Q: What surface does the binder cover on this target, a SnoaL-like domain-containing protein from Bacteroidota?

A: Mostly exposed beta strands, along with a neighboring loop and part of a helix. The minibinder lays two helices across them. Every structure here is a model, and every statement about binding is a prediction drawn from it, not a measurement.

Q: The target sequence is: MQTKEELRNLIDAYAYLGDEKKISEQMGLFTPDATYKVYMNGNLVAETVGTQNLEHEFNGHASQVKTYFTLNGQHTVKIDGASATGVSFSQIKMIRGSEGPDVLTDYSVKYEDTYVLENGKWFIKARIGHFVIVEARPLAQ

The starting binder, 64 residues long, is: MTARERLLAELYEALSNFQAELRGYKRQLSESSSGKERADLKAYIFQTEGLVDRVQNHIAKAEQ

This is the structural model for those sequences.
Amino acid sequence: MQTKEELRNLIDAYAYLGDEKKISEQMGLFTPDATYKVYMNGNLVAETVGTQNLEHEFNGHASQVKTYFTLNGQHTVKIDGASATGVSFSQIKMIRGSEGPDVLTDYSVKYEDTYVLENGKWFIKARIGHFVIVEARPLAQ
Amino acid sequence: MTARERLLAELYEALSNFQAELRGYKRQLSESSSGKERADLKAYIFQTEGLVDRVQNHIAKAEQ
Repeated sequence: MQTKEELRNLIDAYAYLGDEKKISEQMGLFTPDATYKVYMNGNLVAETVGTQNLEHEFNGHASQVKTYFTLNGQHTVKIDGASATGVSFSQIKMIRGSEGPDVLTDYSVKYEDTYVLENGKWFIKARIGHFVIVEARPLAQ
Repeated sequence: MTARERLLAELYEALSNFQAELRGYKRQLSESSSGKERADLKAYIFQTEGLVDRVQNHIAKAEQ
């Protein structure tokens, strides 16, 4: 099914562009009015509406991260005409600097997405990221 | 309750939880003599301070 493959490519592009810090290009994967929520250990830590706000926030985070490494896993979708929903899983590693050794952060994330078809292309309309496992440790040199 | 009021309530709950975790890690650090444990606690403090800052920024945005 072409739509399932297109939706898979959409979330893989999200991860690739984020890891490469191509945030402006990454915003092209969303509708302009998209919503983005982040929960960490069951606590809401971010709620952002619109790609202008999201771009600002992602650039802010990216400026403090030396290295991103994201692996996408399972992706299950439900397609209903020009709308779809999805659940996906990602492993995200980040190296962030501070005074002293670099810190490795290691996240296990469940995404709940809403997608829409506009002008023959699928876009992310809403993404909720549940960072269900959050780990940090000093990075060994 | 409005959507804004719900958002702020959730953000203040998150802030309270992270600040409590941060106090706990700092207490453990002050009591620790293990080099590995101390290094791990410092990394967790750094991470948790980042979460506090993130939530505080979103609270400020929501209260504008």

What happens with aspartate in place of the binder's Gln47?

A: Predicted affinity is much lower. Gln47, on the second helix, hydrogen-bonds to target Arg96 and Tyr107 and rests against Ala136. Aspartate is shorter and cannot donate hydrogen bonds, so it may fail to bridge these partners. The variant has no reliable pose, leaving its contacts unknown.

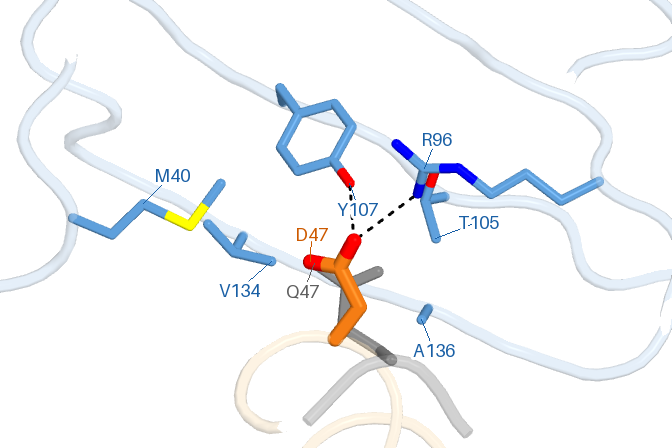
Aspartate in place of Gln47 near target Arg96, Tyr107 and Ala136, with the old side chain gray, the new one orange and target residues blue. Only one of the repeated predictions is pictured each time, with dashes for its possible hydrogen bonds; only those that persist from model to model count as bonds in the text.

Q: What about leucine in place of Phe18, with isoleucine in place of Ala43?

A: Computed binding goes down sharply. Phe18, on the first helix, lies against target Asn43 and Val45, while Ala43, on the second, fits against target Val103, Arg137 and Pro138. Leucine may cover too little or isoleucine may crowd its site, but no dependable pose emerges to show which.

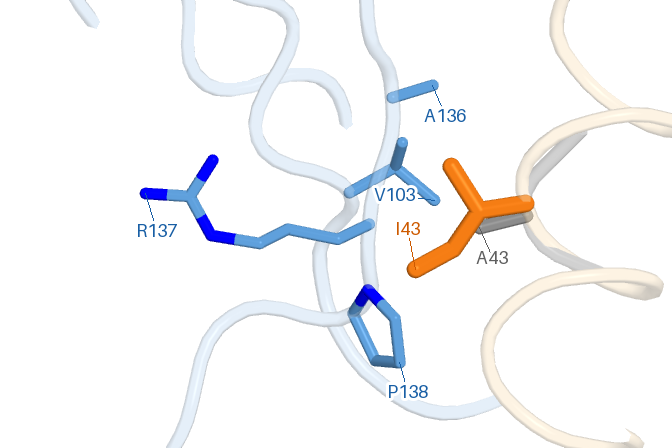
Isoleucine in place of Ala43, overlaid on the earlier pose near target Val103, Arg137 and Pro138.

Q: And histidine in place of Phe46?

A: This is a far poorer predicted binder, with no trustworthy placement. Phe46, on the second helix, presses against target Arg96 and Val103. A smaller, more polar ring probably covers valine and the arginine's hydrocarbon stem less well.

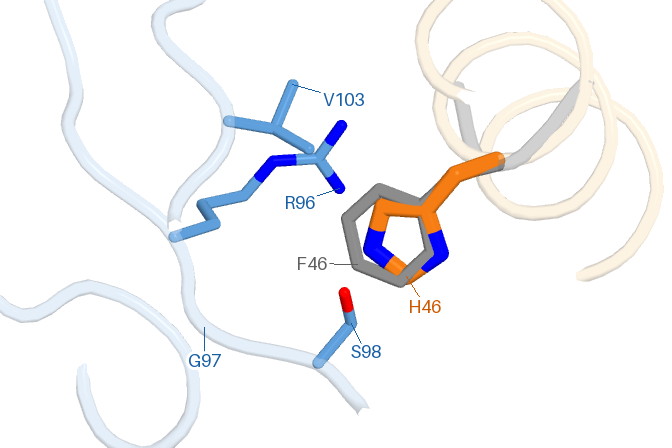
Histidine in place of Phe46, overlaid on the earlier pose near target Arg96 and Val103.

Q: How does valine in place of Tyr44 fare, alongside tyrosine in place of His58?

A: The pair is computed to be strongly unfavorable, and its pose is uncertain. On the second helix, Tyr44 touches target Ala136, while His58 touches target Ala46 and hydrogen-bonds to Glu57. Valine is a poor helix former, and tyrosine moves the hydrogen-bonding group farther out; either could matter.

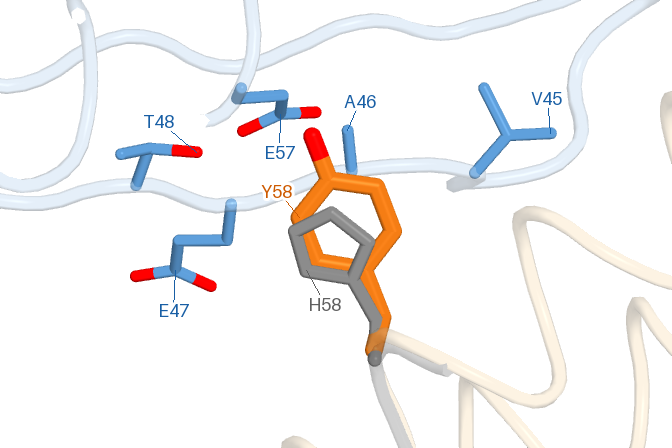
Tyrosine in place of His58, overlaid on the earlier pose near target Ala46 and Glu57.

Q: What does alanine in place of Leu11 do?

A: Predicted affinity is far lower, and the model cannot place the binder with confidence. Leu11, on the first helix, meets target Leu44. A lone methyl group probably falls short of that hydrophobic partner.

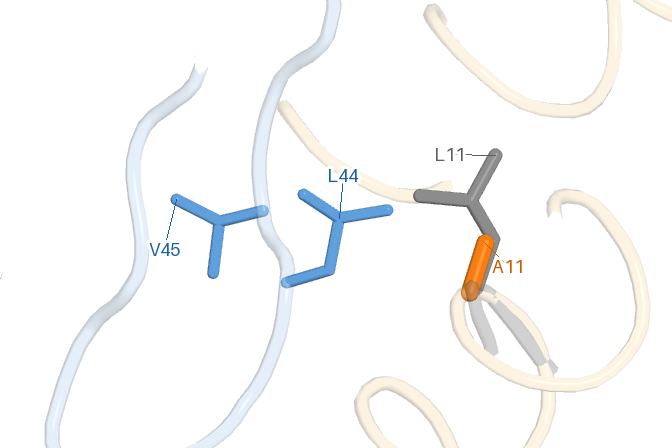
Alanine in place of Leu11, overlaid on the earlier pose near target Leu44 and Val45.

Q: And histidine in place of Leu7, with phenylalanine in place of Leu11?

A: Computed binding goes down. These leucines sit a turn apart, against target Glu47 and Leu44 respectively. Rigid rings may fit the strand less well, though the pose is too uncertain to blame either one.

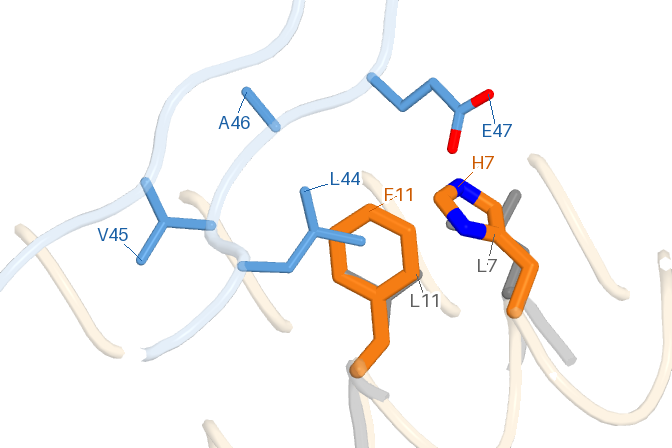
Histidine in place of Leu7 and phenylalanine in place of Leu11, overlaid on the earlier pose near target Leu44 and Glu47.

Q: What of leucine in place of Phe46, plus lysine in place of Arg54?

A: The variant is a much poorer predicted binder, without a settled pose. Arg54, on the second helix, contacts target Val45 and His61 and forms a salt bridge with Glu57. Lysine keeps the charge but changes its geometry, while leucine removes the ring beside target Arg96 and Val103. Their effects cannot be separated.

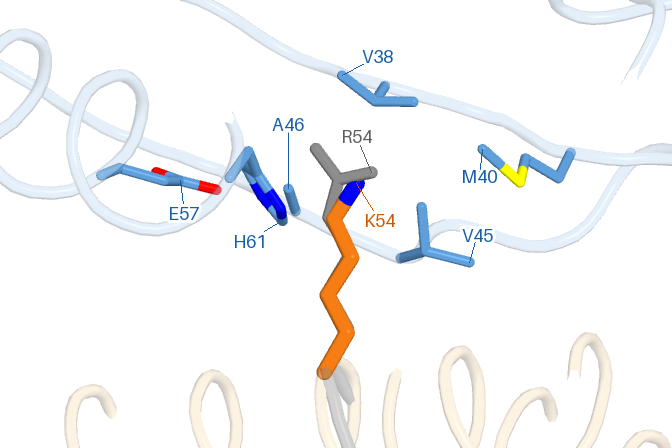
Lysine in place of Arg54, overlaid on the earlier pose near target Val45, Glu57 and His61.

Q: How about leucine in place of Glu13, with aspartate in place of Lys61?

A: Predicted affinity is much lower, with no credible pose. Glu13, on the first helix, only grazes target Asn43, and Lys61, on the second, only grazes target Thr48. Such faint contacts do not explain the result.

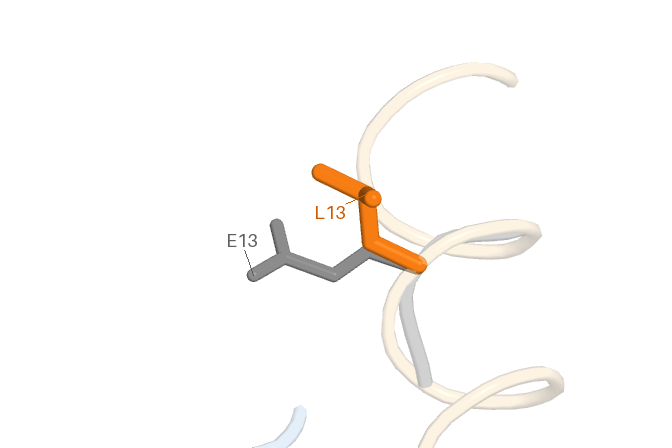
Leucine in place of Glu13, overlaid on the earlier pose, with no target residue near enough to draw.

Q: And serine in place of Leu11, with tryptophan in place of Phe18?

A: Together they are computed to be highly unfavorable, and the binder's position is unresolved. Serine removes hydrophobic bulk beside target Leu44, as alanine does, which could be enough. Whether tryptophan fits against target Asn43 and Val45 remains open.

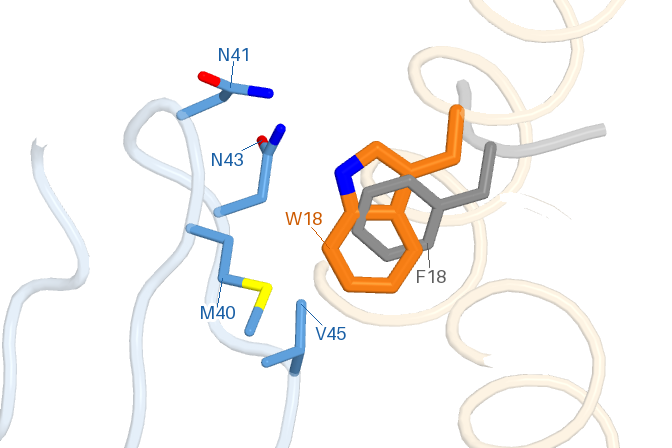
Tryptophan in place of Phe18, near target Met40, Asn43 and Val45.

Q: What follows from aspartate in place of Glu10?

A: Computed binding goes up, and this variant takes over from the starting design as the running best. Both acids touch target Leu44 from the first helix, but binder Leu11 now also reaches target Val45. The shorter side chain may let the helix settle closer.

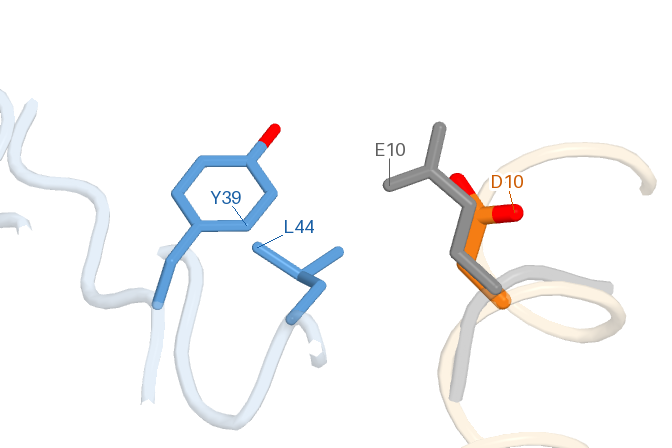
Aspartate in place of Glu10, near target Tyr39 and Leu44.

Q: On that background, what about leucine in place of Arg54 and arginine in place of Asn57?

A: Predicted affinity is much higher, and both replacements carry forward. Arg54 contacts target Val38, Val45 and His61 and pairs with Glu57; leucine keeps only Val45. Binder Arg57 takes over the salt bridge, from a position where asparagine makes no lasting contact. Dividing the hydrophobic and charged roles between two residues plausibly suits this site, though neither replacement is tested alone.

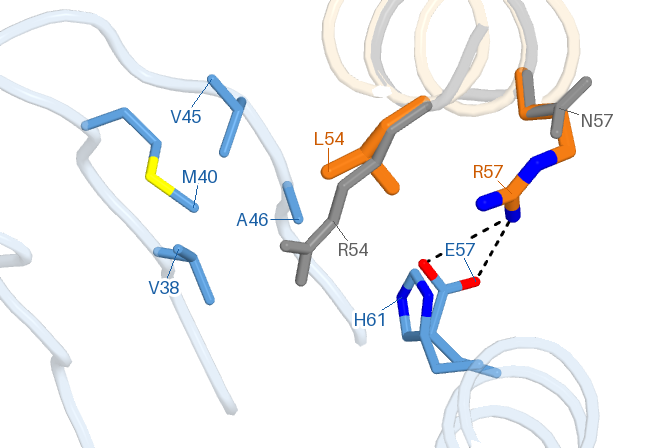
Leucine in place of Arg54 and arginine in place of Asn57, near target Val45, Glu57 and His61.

Q: And histidine in place of Gln47?

A: This is a better predicted binder and becomes the running best. Glutamine here hydrogen-bonds to target Arg96, Thr105 and Tyr107. Histidine keeps only the Tyr107 bond but lies against Thr105, Tyr107 and Ala136, while binder Tyr44 gains contact with target Glu135. A compact polar ring may offer a balance of packing and hydrogen bonding that aspartate lacks.

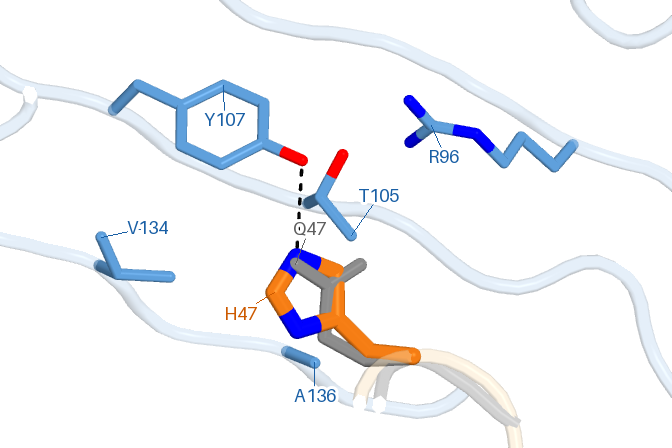
Histidine in place of Gln47, near target Thr105, Tyr107 and Ala136.

Q: What about serine in place of Ala14, with lysine in place of Tyr44?

A: The combination is computed to be favorable, and both join the running best. Ala14, on the first helix, rests against target Asn43, whereas serine hydrogen-bonds to the backbone of target Leu44. Lysine gives up tyrosine's packing on target Glu135 and Ala136, merely brushing the latter. The new hydrogen bond is a plausible cause, but it is not isolated.

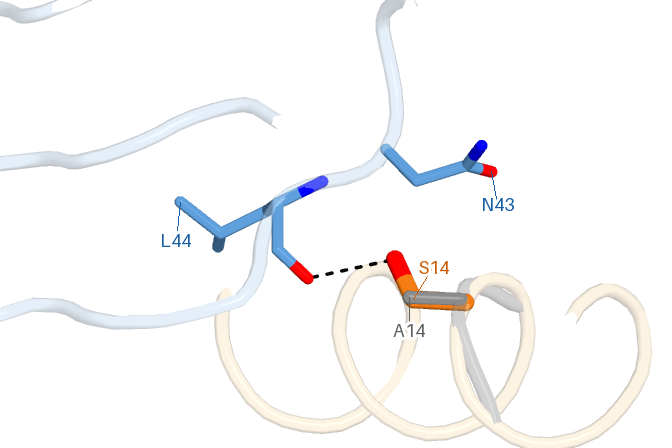
Serine in place of Ala14, near target Asn43 and Leu44.

Q: How do leucine in place of Phe18 and phenylalanine in place of Leu51 fare?

A: Predicted affinity is lower. On the second helix, Phe51 adds target Val45 and Tyr107 to leucine's Met40 contact, and binder His58 gains packing on target Glu47. Leu18, however, loses target Asn43 and Val45 and scarcely reaches Met40. That loss may outweigh the gains.

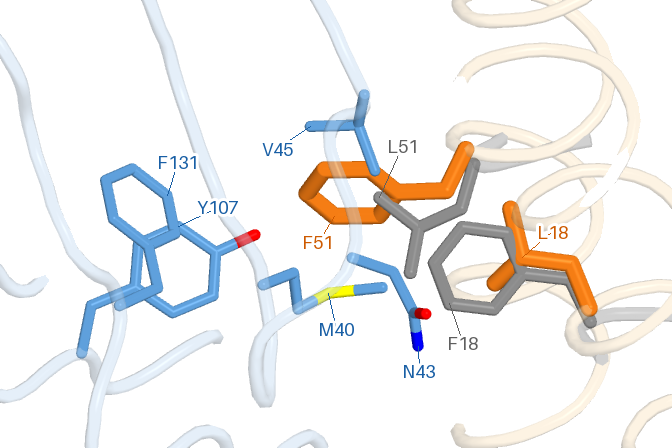
Leucine in place of Phe18 and phenylalanine in place of Leu51, near target Met40, Asn43, Val45 and Tyr107.

Q: And lysine in place of His58?

A: Computed binding goes down. Lysine still touches target Ala46 and forms a salt bridge with Glu57, but loses histidine's hydrogen bond to the target's Glu47 backbone. Binder Arg57 also loses its salt bridge, and Leu11 its contact with target Val45. The two positive side chains seem to compete for one glutamate.

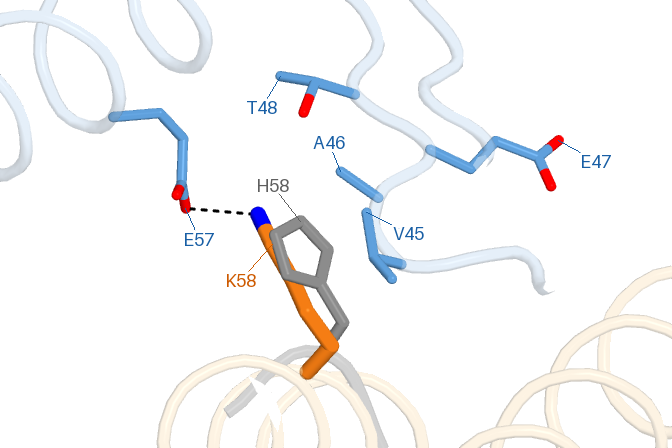
Lysine in place of His58, near target Ala46, Glu47 and Glu57.

Q: What happens with tyrosine in place of Ser14 and valine in place of Leu54?

A: The result is a far poorer predicted binder with no reliable pose. Tyrosine may be too large where serine bonds to the target's Leu44 backbone, and valine may be too short to reach target Val45. Either could be responsible.

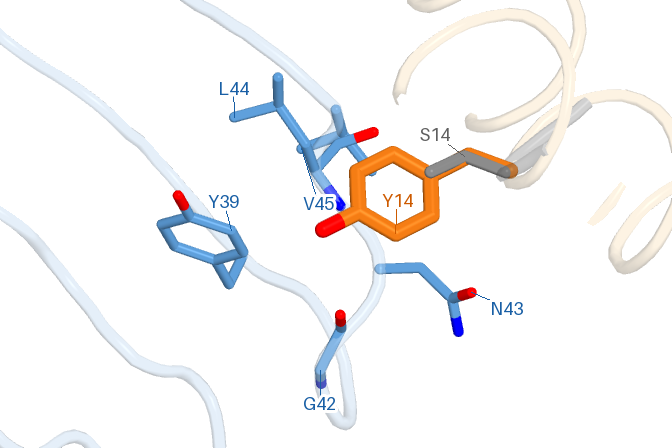
Tyrosine in place of Ser14, overlaid on the earlier pose near target Asn43 and Leu44.

Q: And valine in place of Ala43, with tyrosine in place of His47?

A: Predicted affinity is far lower. Valine keeps alanine's contacts and adds target Ala136. Tyrosine touches target Tyr107, Val134 and Ala136, but loses the Thr105 contact and the Tyr107 hydrogen bond. The missing bond or crowding from either larger side chain could explain the drop.

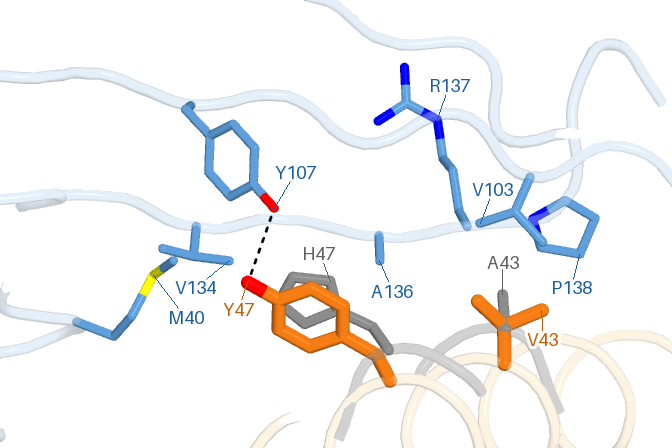
Valine in place of Ala43 and tyrosine in place of His47, near target Val103, Tyr107 and Ala136.

Q: What does tyrosine in place of Val55 do?

A: It is computed to be strongly unfavorable, leaving the pose in doubt. Val55, on the second helix, meets target Val45, which binder Leu11, Phe18 and Leu54 also surround. There is probably no room for a large ring.

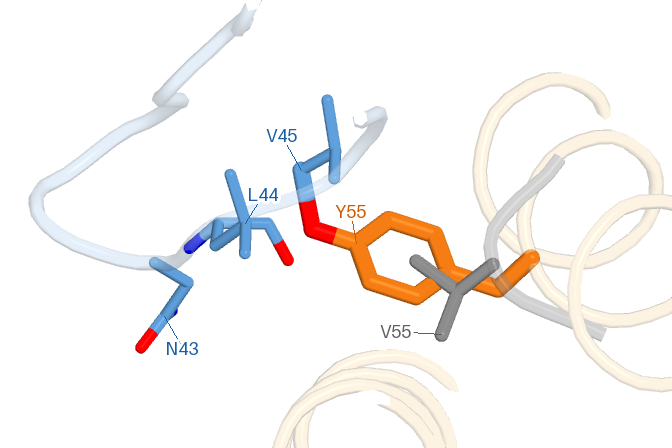
Tyrosine in place of Val55, overlaid on the earlier pose near target Leu44 and Val45.

Q: Which design comes out best overall?

A: The one carrying Asp10, Ser14, Lys44, His47, Leu54 and Arg57. It is a far better predicted binder than the start, with a confidently modeled interface.

Its sequence is: MTARERLLADLYESLSNFQAELRGYKRQLSESSSGKERADLKAKIFHTEGLVDLVQRHIAKAEQ

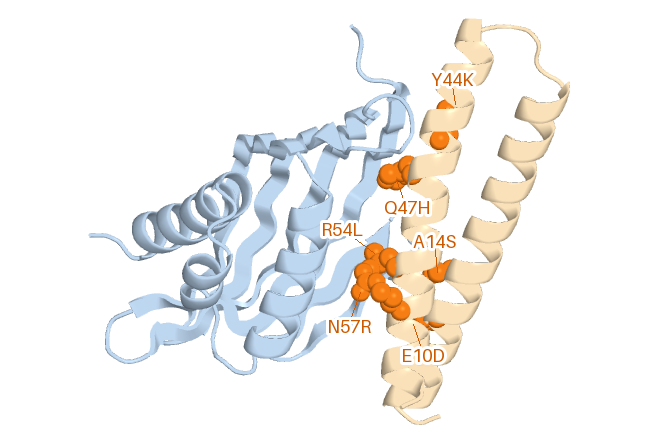
The final complex, with the target pale blue, the binder pale orange and side chains that differ from the start as orange spheres.

Q: So what does this target want from a binder?

A: The predictions favor close-fitting hydrophobic side chains around target Met40, Leu44 and Val45, supplied by binder Leu11, Phe18, Leu51, Leu54 and Val55. Along that strand, the best design uses short polar Asp10 and Ser14, plus Asn17 hydrogen-bonded to target Asn43. Target Glu57 appears best served by binder Arg57 and His58, the latter also bonding to the target backbone.

Across the sheet, the predictions favor binder Phe46 against target Arg96 and Val103, and His47 bonded to target Tyr107, with small Ala43 retained beside target Pro138.

They argue against shrinking binder Leu11, or using histidine at 46, aspartate at 47, tyrosine at 55 or lysine at 58. Extra bulk at 14, 43 or 47 and loss of the ring at 18 also look risky, though that evidence comes only from paired replacements.